# Side-chain replacements in a minibinder against an Rrf2 family regulator

The surface covered by the binder combined short helical stretches of the target, the loops beside them and its C-terminal tail. The target was an Rrf2 family transcriptional regulator from Bacillota, possibly one domain of it, and the binder was a helical protein of 66 residues. All structures and outcomes below were predicted by computation, and no binding was measured.

Target sequence: MIHISNKARCGIRIMIYIALDAGTKTTVQDIYTKEDMSKRYLEQIFADLKKNNLVSSIKGKHGGYNITRPYNEITAYDIIVALEGEELTGDIDSKNKDLNQLLDNKLWQPLQSQIQDLLSAITLEALVNDYVGSQTNMFYI

Starting binder sequence: PSEEEQYEIAIRKKEKTLARLEEEEKELKKSDSKESKAQLALVRSQMRPVRYILRFLRRQLRLARQ

The two are predicted to dock like this:
Amino acid sequence: MIHISNKARCGIRIMIYIALDAGTKTTVQDIYTKEDMSKRYLEQIFADLKKNNLVSSIKGKHGGYNITRPYNEITAYDIIVALEGEELTGDIDSKNKDLNQLLDNKLWQPLQSQIQDLLSAITLEALVNDYVGSQTNMFYI
Amino acid sequence: PSEEEQYEIAIRKKEKTLARLEEEEKELKKSDSKESKAQLALVRSQMRPVRYILRFLRRQLRLARQ
């Protein structure tokens, strides 16, 4: 159906971990201790988050990352697009251009719009606050 | 370190973070600039989860000491 990659799913978790550090830098090593992923994969995710202005790096070879915007101004959509690109639904190119345009107008663009609206309504602030409000989630902080 | 000691270390770390954020908030409130208001919103986003974490850790320390 709709596919959100492991990269994007991990990116959301990483943003929550950085947010919990509350302005203190977060390193790739810090995340590596919490996630079962390679350092190379994590570095790739951090690079994409930085490229899309969701985090900034602190100077130095092994410096860390901070979130630079208020958490209520960062959405799940922003994070997912940073790691997936803007088009979350796909269509297989075909020879029938009229049918493709009909399906884009009636199906794929309305679906994309609904996904964007839903993900844009979920802020990093809400995710972080809900996570820390649960006693069971405190074991991972 | 013991469970109690682990909670004490975590509490001290979060208390230091919160104290820094509270001082930053206090200074940012003194200015009306757009830059200060944006930074104030960021600092407040950071403070809320730290307060929740501290409440949880302090409760856990009290339970560990019983």

At the start, the binder's first helix hydrogen-bonded to the backbone of target L20 and A22. Its second helix ran from target P70 and Y71, past E125, V128 and V132, to M138. Each candidate was built on the current lead, initially this design, and compared with it. Replacement positions refer to the binder.

## The second helix along target P70 and Y71

When L to D at position 21 and S to I at position 45 were applied, contact with the target was predicted to weaken sharply. The complex could no longer be placed reliably. Binder S45 had rested against target Y71 and hydrogen-bonded to its backbone, which isoleucine's side chain cannot do, whereas L21 had only grazed target A22.

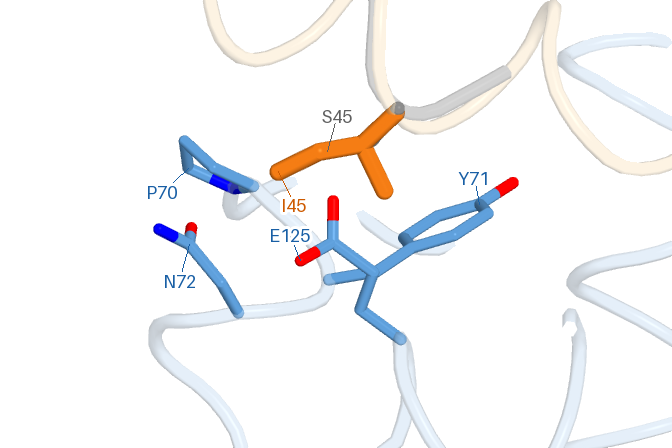
S to I at position 45, laid onto the lead's pose near target P70, Y71, N72 and E125, with the old side chain gray, the new one orange and target residues blue. Throughout, dashed lines are the polar contacts of just the one model drawn; a bond that most other predictions lack is treated as absent in the text.

The next candidate combined R to M at position 20, A to I at 41 and S to D at 45, and its predicted binding was much worse. Its placement was uncertain. It gave up the arginine that bonded to the backbone of target A22 and added bulk beside target P70 and Y71, any of which might have mattered.

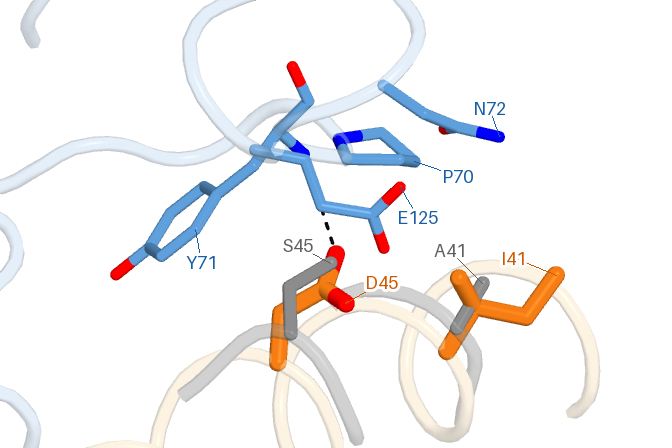
S to D at position 45 and A to I at 41, with target P70, Y71, N72 and E125.

In terms of modelled binding, A to S at position 38, A to E at 41 and R to F at 59 were a step backward. Positions 38 and 41 kept their contacts with target P70. The new phenylalanine reached target F139, while binder F56 shifted from M138 to F139. That aromatic contact may not have repaid the loss at M138.

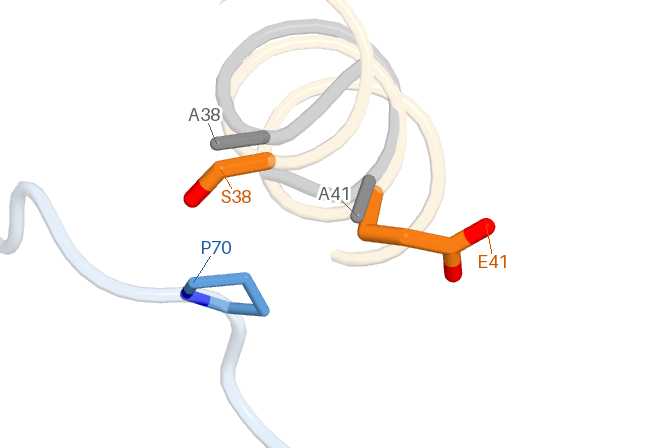
A to E at position 41 and A to S at 38, with target P70.

As far as predicted binding went, S to N at position 45, R to Y at 48 and V to I at 50 were strongly detrimental. No dependable arrangement emerged. Besides enlarging the serine, this set removed the positive charge with which binder R48 had formed a salt bridge to target E125.

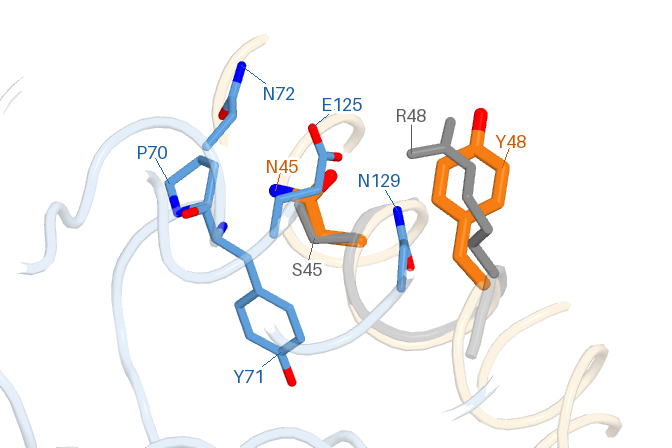
S to N at position 45 and R to Y at 48, laid onto the lead's pose near target Y71, N72 and E125.

## The A22 loop and the second helix's contact face

With R to E at position 20, A to E at 38 and F to Y at 56, binding was expected to weaken. The docking became uncertain. Glutamate cannot replace arginine as a hydrogen-bond donor to target A22, and tyrosine added a hydroxyl to the ring beside target M138, but these effects were not separated.

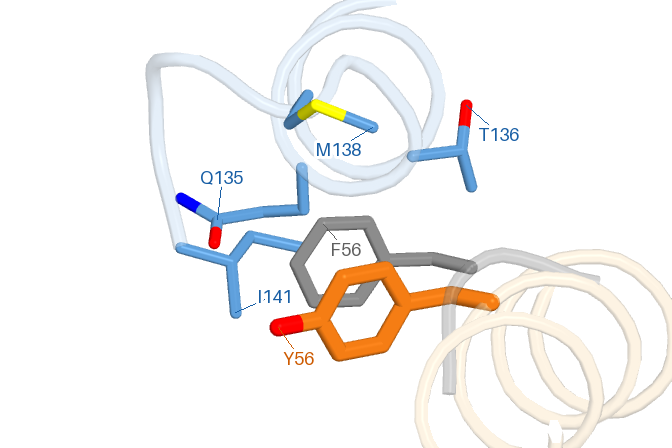
F to Y at position 56, with target Q135, T136, M138 and I141.

For R to I at position 20, A to I at 41 and R to S at 59, the predicted verdict was much worse. The binder found no reliable position. Its R59 had made no lasting contact, so suspicion fell on the lost donor to target A22 or the branched side chain against P70.

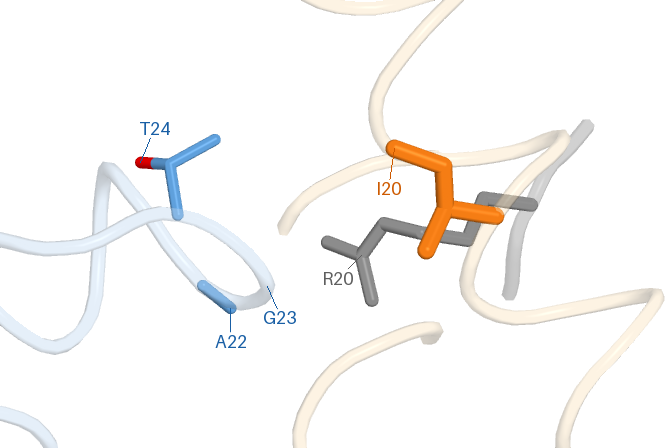
R to I at position 20, with target A22, G23 and T24.

In computed binding, S to D at position 45 with R to E at 59 fell far behind the current lead. The complex was again poorly defined. Aspartate probably suited the site less than serine, being larger and bringing negative charge near target E125, although the charge reversal at 59 could have contributed.

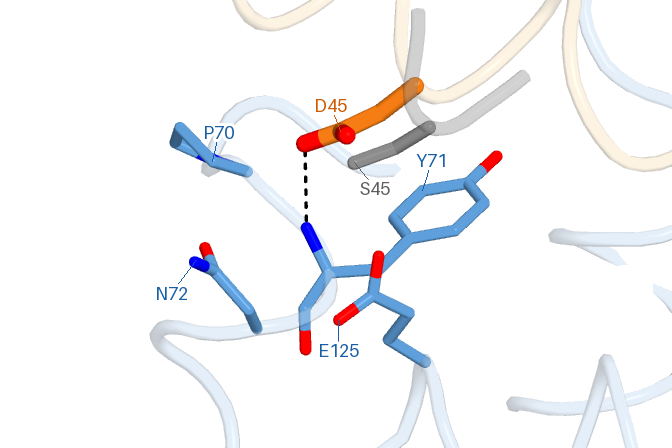
S to D at position 45, with target P70, Y71, N72 and E125.

For predicted binding, P to K at position 49 with R to Q at 59 was highly detrimental. No trustworthy complex resulted. Binder P49 had sat against target V128, a nonpolar surface where a long, charged lysine would plausibly be hard to accommodate.

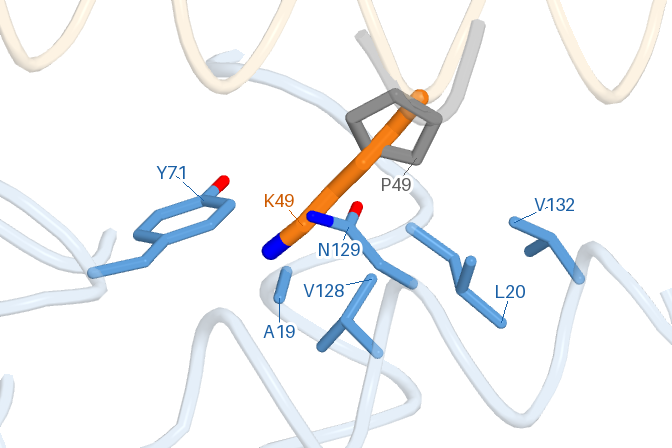
P to K at position 49, laid onto the lead's pose near target L20, Y71, V128 and V132.

When A to G at position 41, Q to W at 46 and I to A at 53 were introduced, modelled binding weakened greatly. The binding mode was unresolved. Tryptophan may have crowded the space glutamine occupied between target A22 and Y71, while the smaller residues offered less nonpolar surface to target P70, V132 and M138.

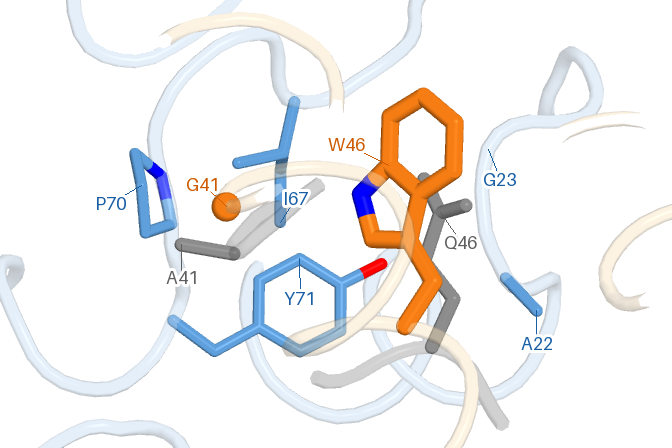
Q to W at position 46 and A to G at 41, with target A22, G23, P70 and Y71.

## Target M138, V128 and the I67 strand

For L to I at position 21 with F to Q at 56, the prediction was, in a word, better. Isoleucine touched target A22 as lightly as leucine had, and glutamine kept the contact with M138. Binder L57 now met M138 too, and K14 and Q60 bonded to the backbone of target I141 and T136, respectively, although Q46 left Y71. A slimmer, polar residue at 56 may have let the tail settle closer. This candidate became the current lead.

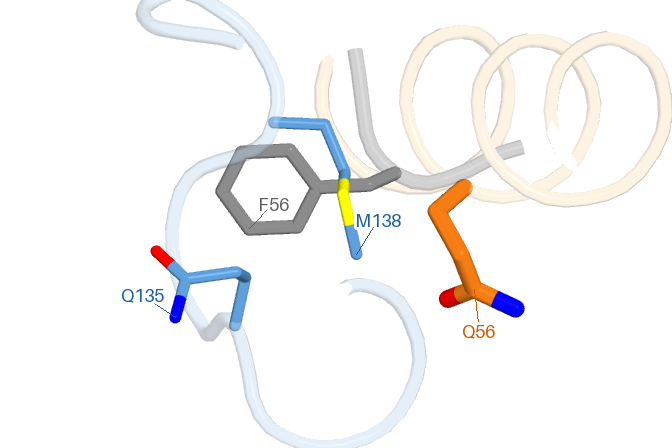
F to Q at position 56, with target Q135 and M138.

In terms of predicted binding, I to L at position 21, A to R at 41 and L to Y at 42 were a long step backward. The binder could not be positioned with confidence. Its L42 had covered target T68 through Y71, and two larger neighbours may not have fitted there in this setting.

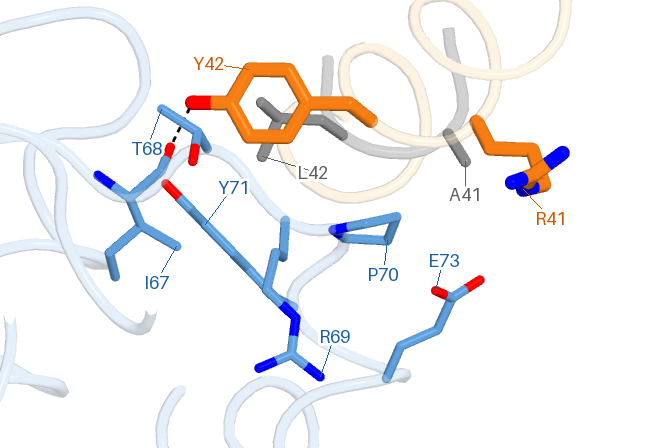
L to Y at position 42 and A to R at 41, with target I67 through Y71 and E73.

As far as modelled binding went, A to S at position 10, R to Q at 20 and P to D at 49 were very detrimental. No convincing arrangement was found. Polar groups replaced nonpolar ones facing target F139 and V128, and glutamine may have been too short to keep arginine's bonds to target A22 and T24.

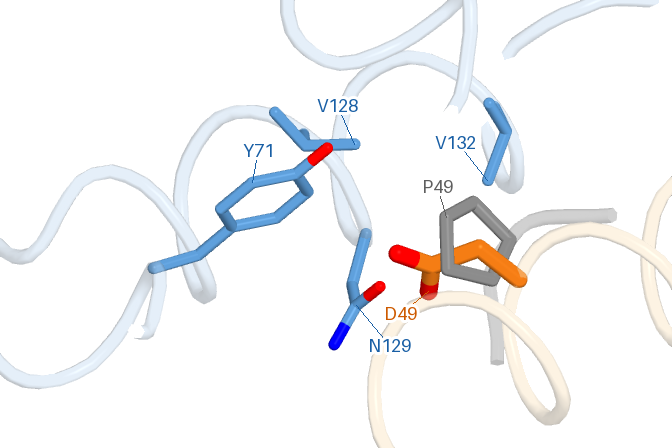
P to D at position 49, laid onto the lead's pose near target Y71, V128, N129 and V132.

With L to Y at position 42, P to V at 49 and Y to A at 52, binding was predicted to strengthen greatly. Tyrosine reached target I67 and hydrogen-bonded to its backbone. Valine touched target A22 and Y71 as well as V128, while alanine largely gave up the old ring's contact with V132 and G133.

The first helix shifted too: binder E3 met target F139, T17 met G23, and K14 traded its bond to I141 for one to L20. Binder R20 lost its bond to target T24, and A41 eased away from P70. Tyrosine at 42 had also appeared in a much poorer candidate, so its value probably depended on its companions. Removing proline from the helix and bulk from position 52 may have allowed closer seating. All three replacements entered the current lead.

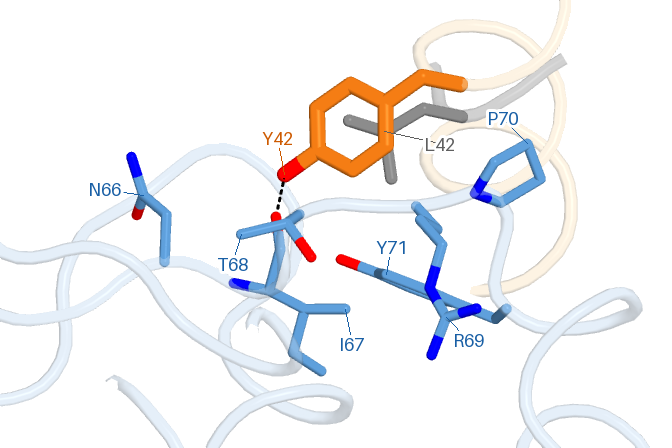
L to Y at position 42, with target N66 through Y71.

## The interface margins and the target's tail

The predicted effect of I to L at position 21, A to R at 41 and R to Q at 44 was, in a word, neutral. Leucine lay against target G23 as isoleucine had, and position 44 stayed clear of the target. Binder R41 formed a salt bridge with target E73, perhaps too exposed to add much. The lead was retained.

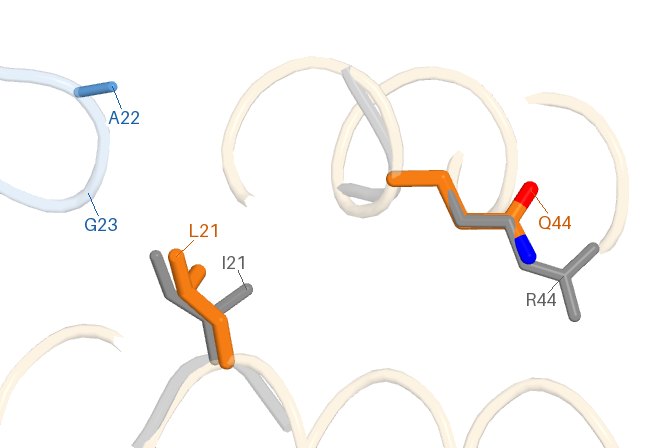
I to L at position 21 and R to Q at 44, with target A22 and G23.

In computed binding, Q to E at position 39 with Q to L at 60 was neither a gain nor a loss. Position 39 remained outside the interface, and leucine took over glutamine's contact with target T136. Binder E3, Q6 and Y7 lost touch with target F139 without evident cost. The lead stood.

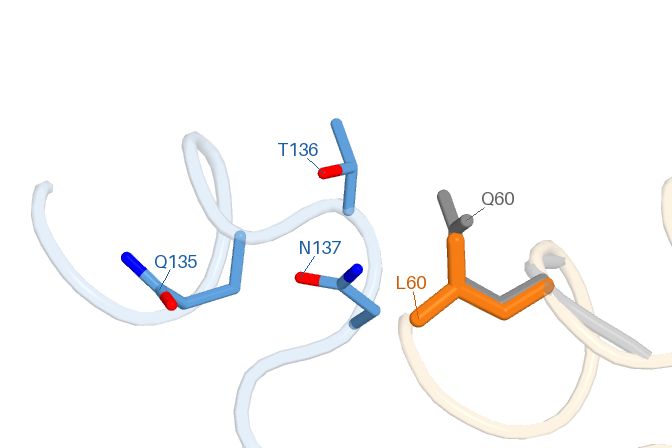
Q to L at position 60, with target Q135, T136 and N137.

For predicted binding, Q to T at position 6 with I to Y at 21 was strongly detrimental. Tyrosine exchanged the contact with target G23 for a bond to the A22 backbone. Binder K14 lost its bond to target L20, and positions 3, 6 and 7 left F139. Because the previous candidate had tolerated losing F139, displacement of the first helix by the large ring seemed the likelier cause.

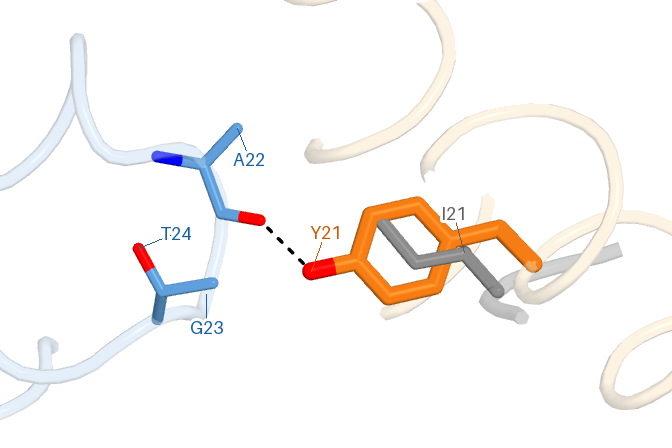
I to Y at position 21, with target A22, G23 and T24.

When Q to L at position 6, S to H at 45 and I to M at 53 were applied, binding was expected to weaken severely. The complex lost its defined arrangement. Histidine was probably too large for serine's place against target P70 and Y71, and methionine may have fitted less well among L20, V132 and M138.

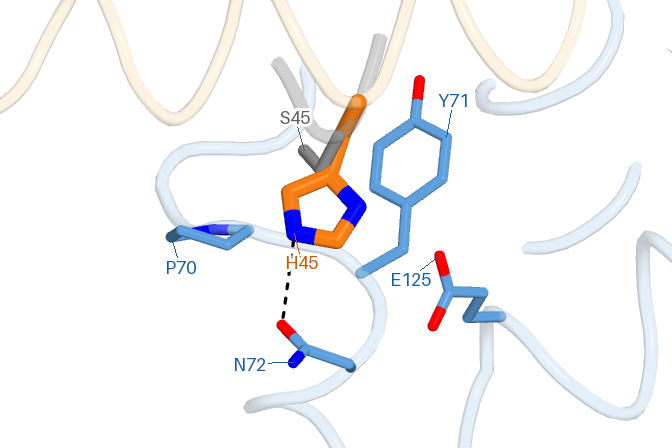
S to H at position 45, with target P70, Y71, N72 and E125.

For D to G at position 32, R to Q at 44 and Q to L at 60, predicted binding was about the same. Neither loop position 32 nor position 44 engaged the target. Leucine touched target M138 in addition to T136, without apparent benefit, and the lead was kept.

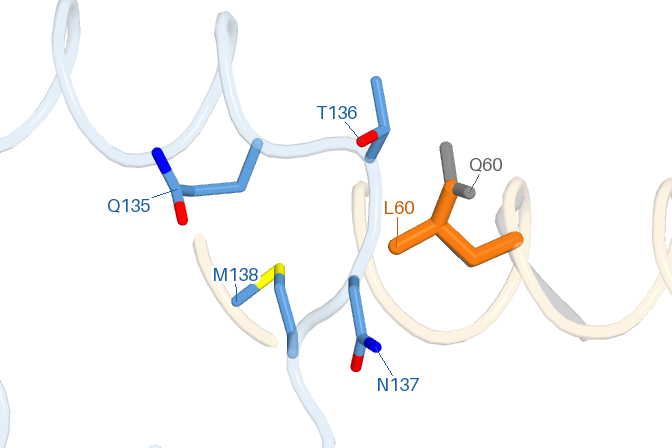
Q to L at position 60, with target Q135 through M138.

In terms of modelled binding, I to T at position 53, L to Y at 57 and Q to H at 60 were a step backward. Threonine kept target V132 but lost L20 and M138, and tyrosine turned from M138 to I141. Histidine bonded to the backbone of target Q135, while binder Q6 and Y7 moved to M138 and I141 as they and E3 left F139. These gains apparently did not offset the thinner nonpolar cover from positions 53 and 57.

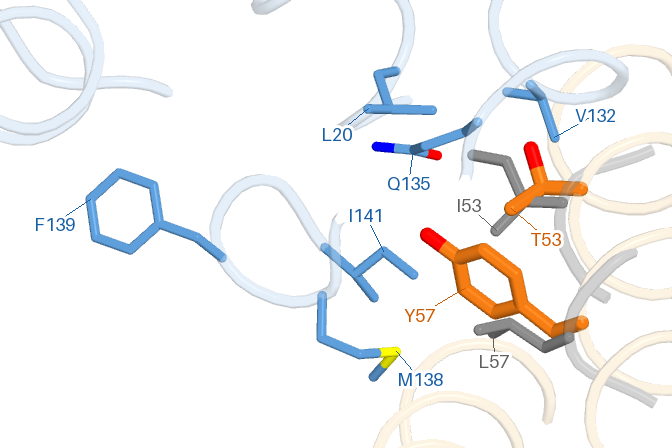
I to T at position 53 and L to Y at 57, with target L20, V132, M138 and I141.

## The complete interface

The best design carried L to I at position 21, L to Y at 42, P to V at 49, Y to A at 52 and F to Q at 56. Its interface was modelled with confidence, and its predicted binding was far better than at the start.

Final binder sequence: PSEEEQYEIAIRKKEKTLARIEEEEKELKKSDSKESKAQLAYVRSQMRVVRAILRQLRRQLRLARQ

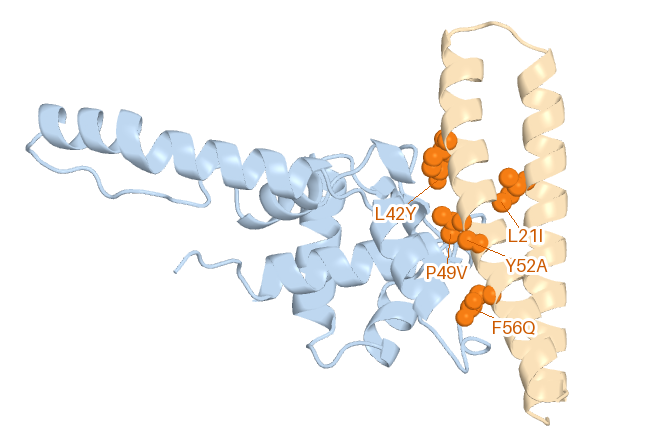
The whole final complex, with the target pale blue, the binder pale orange and side chains that differ from the start as orange spheres.

Since replacements always came in groups, single-position preferences remained inferences. The predictions favored compact nonpolar side chains at the centre: binder V49 against target A22, Y71 and V128, I53 against L20, V132 and M138, and L57 against M138. Binder Y42 was favored in the company of V49 and A52.

They also favored hydrogen bonds to the target's backbone, from binder Y42 to I67, S45 to Y71, Q56 to Q135, K14 to L20, R20 to G23, and Y7 to N137 and M138. Binder R48 supplied a positive partner for target E125. Position 21 accepted isoleucine or leucine in the final setting, where positions 32, 39, 41, 44 and 60 also tolerated the changes seen in neutral candidates.

The predictions argued against enlarging binder S45, replacing R20 or I53, placing charge at 49, and putting large aromatic rings at 21, 46 or 57.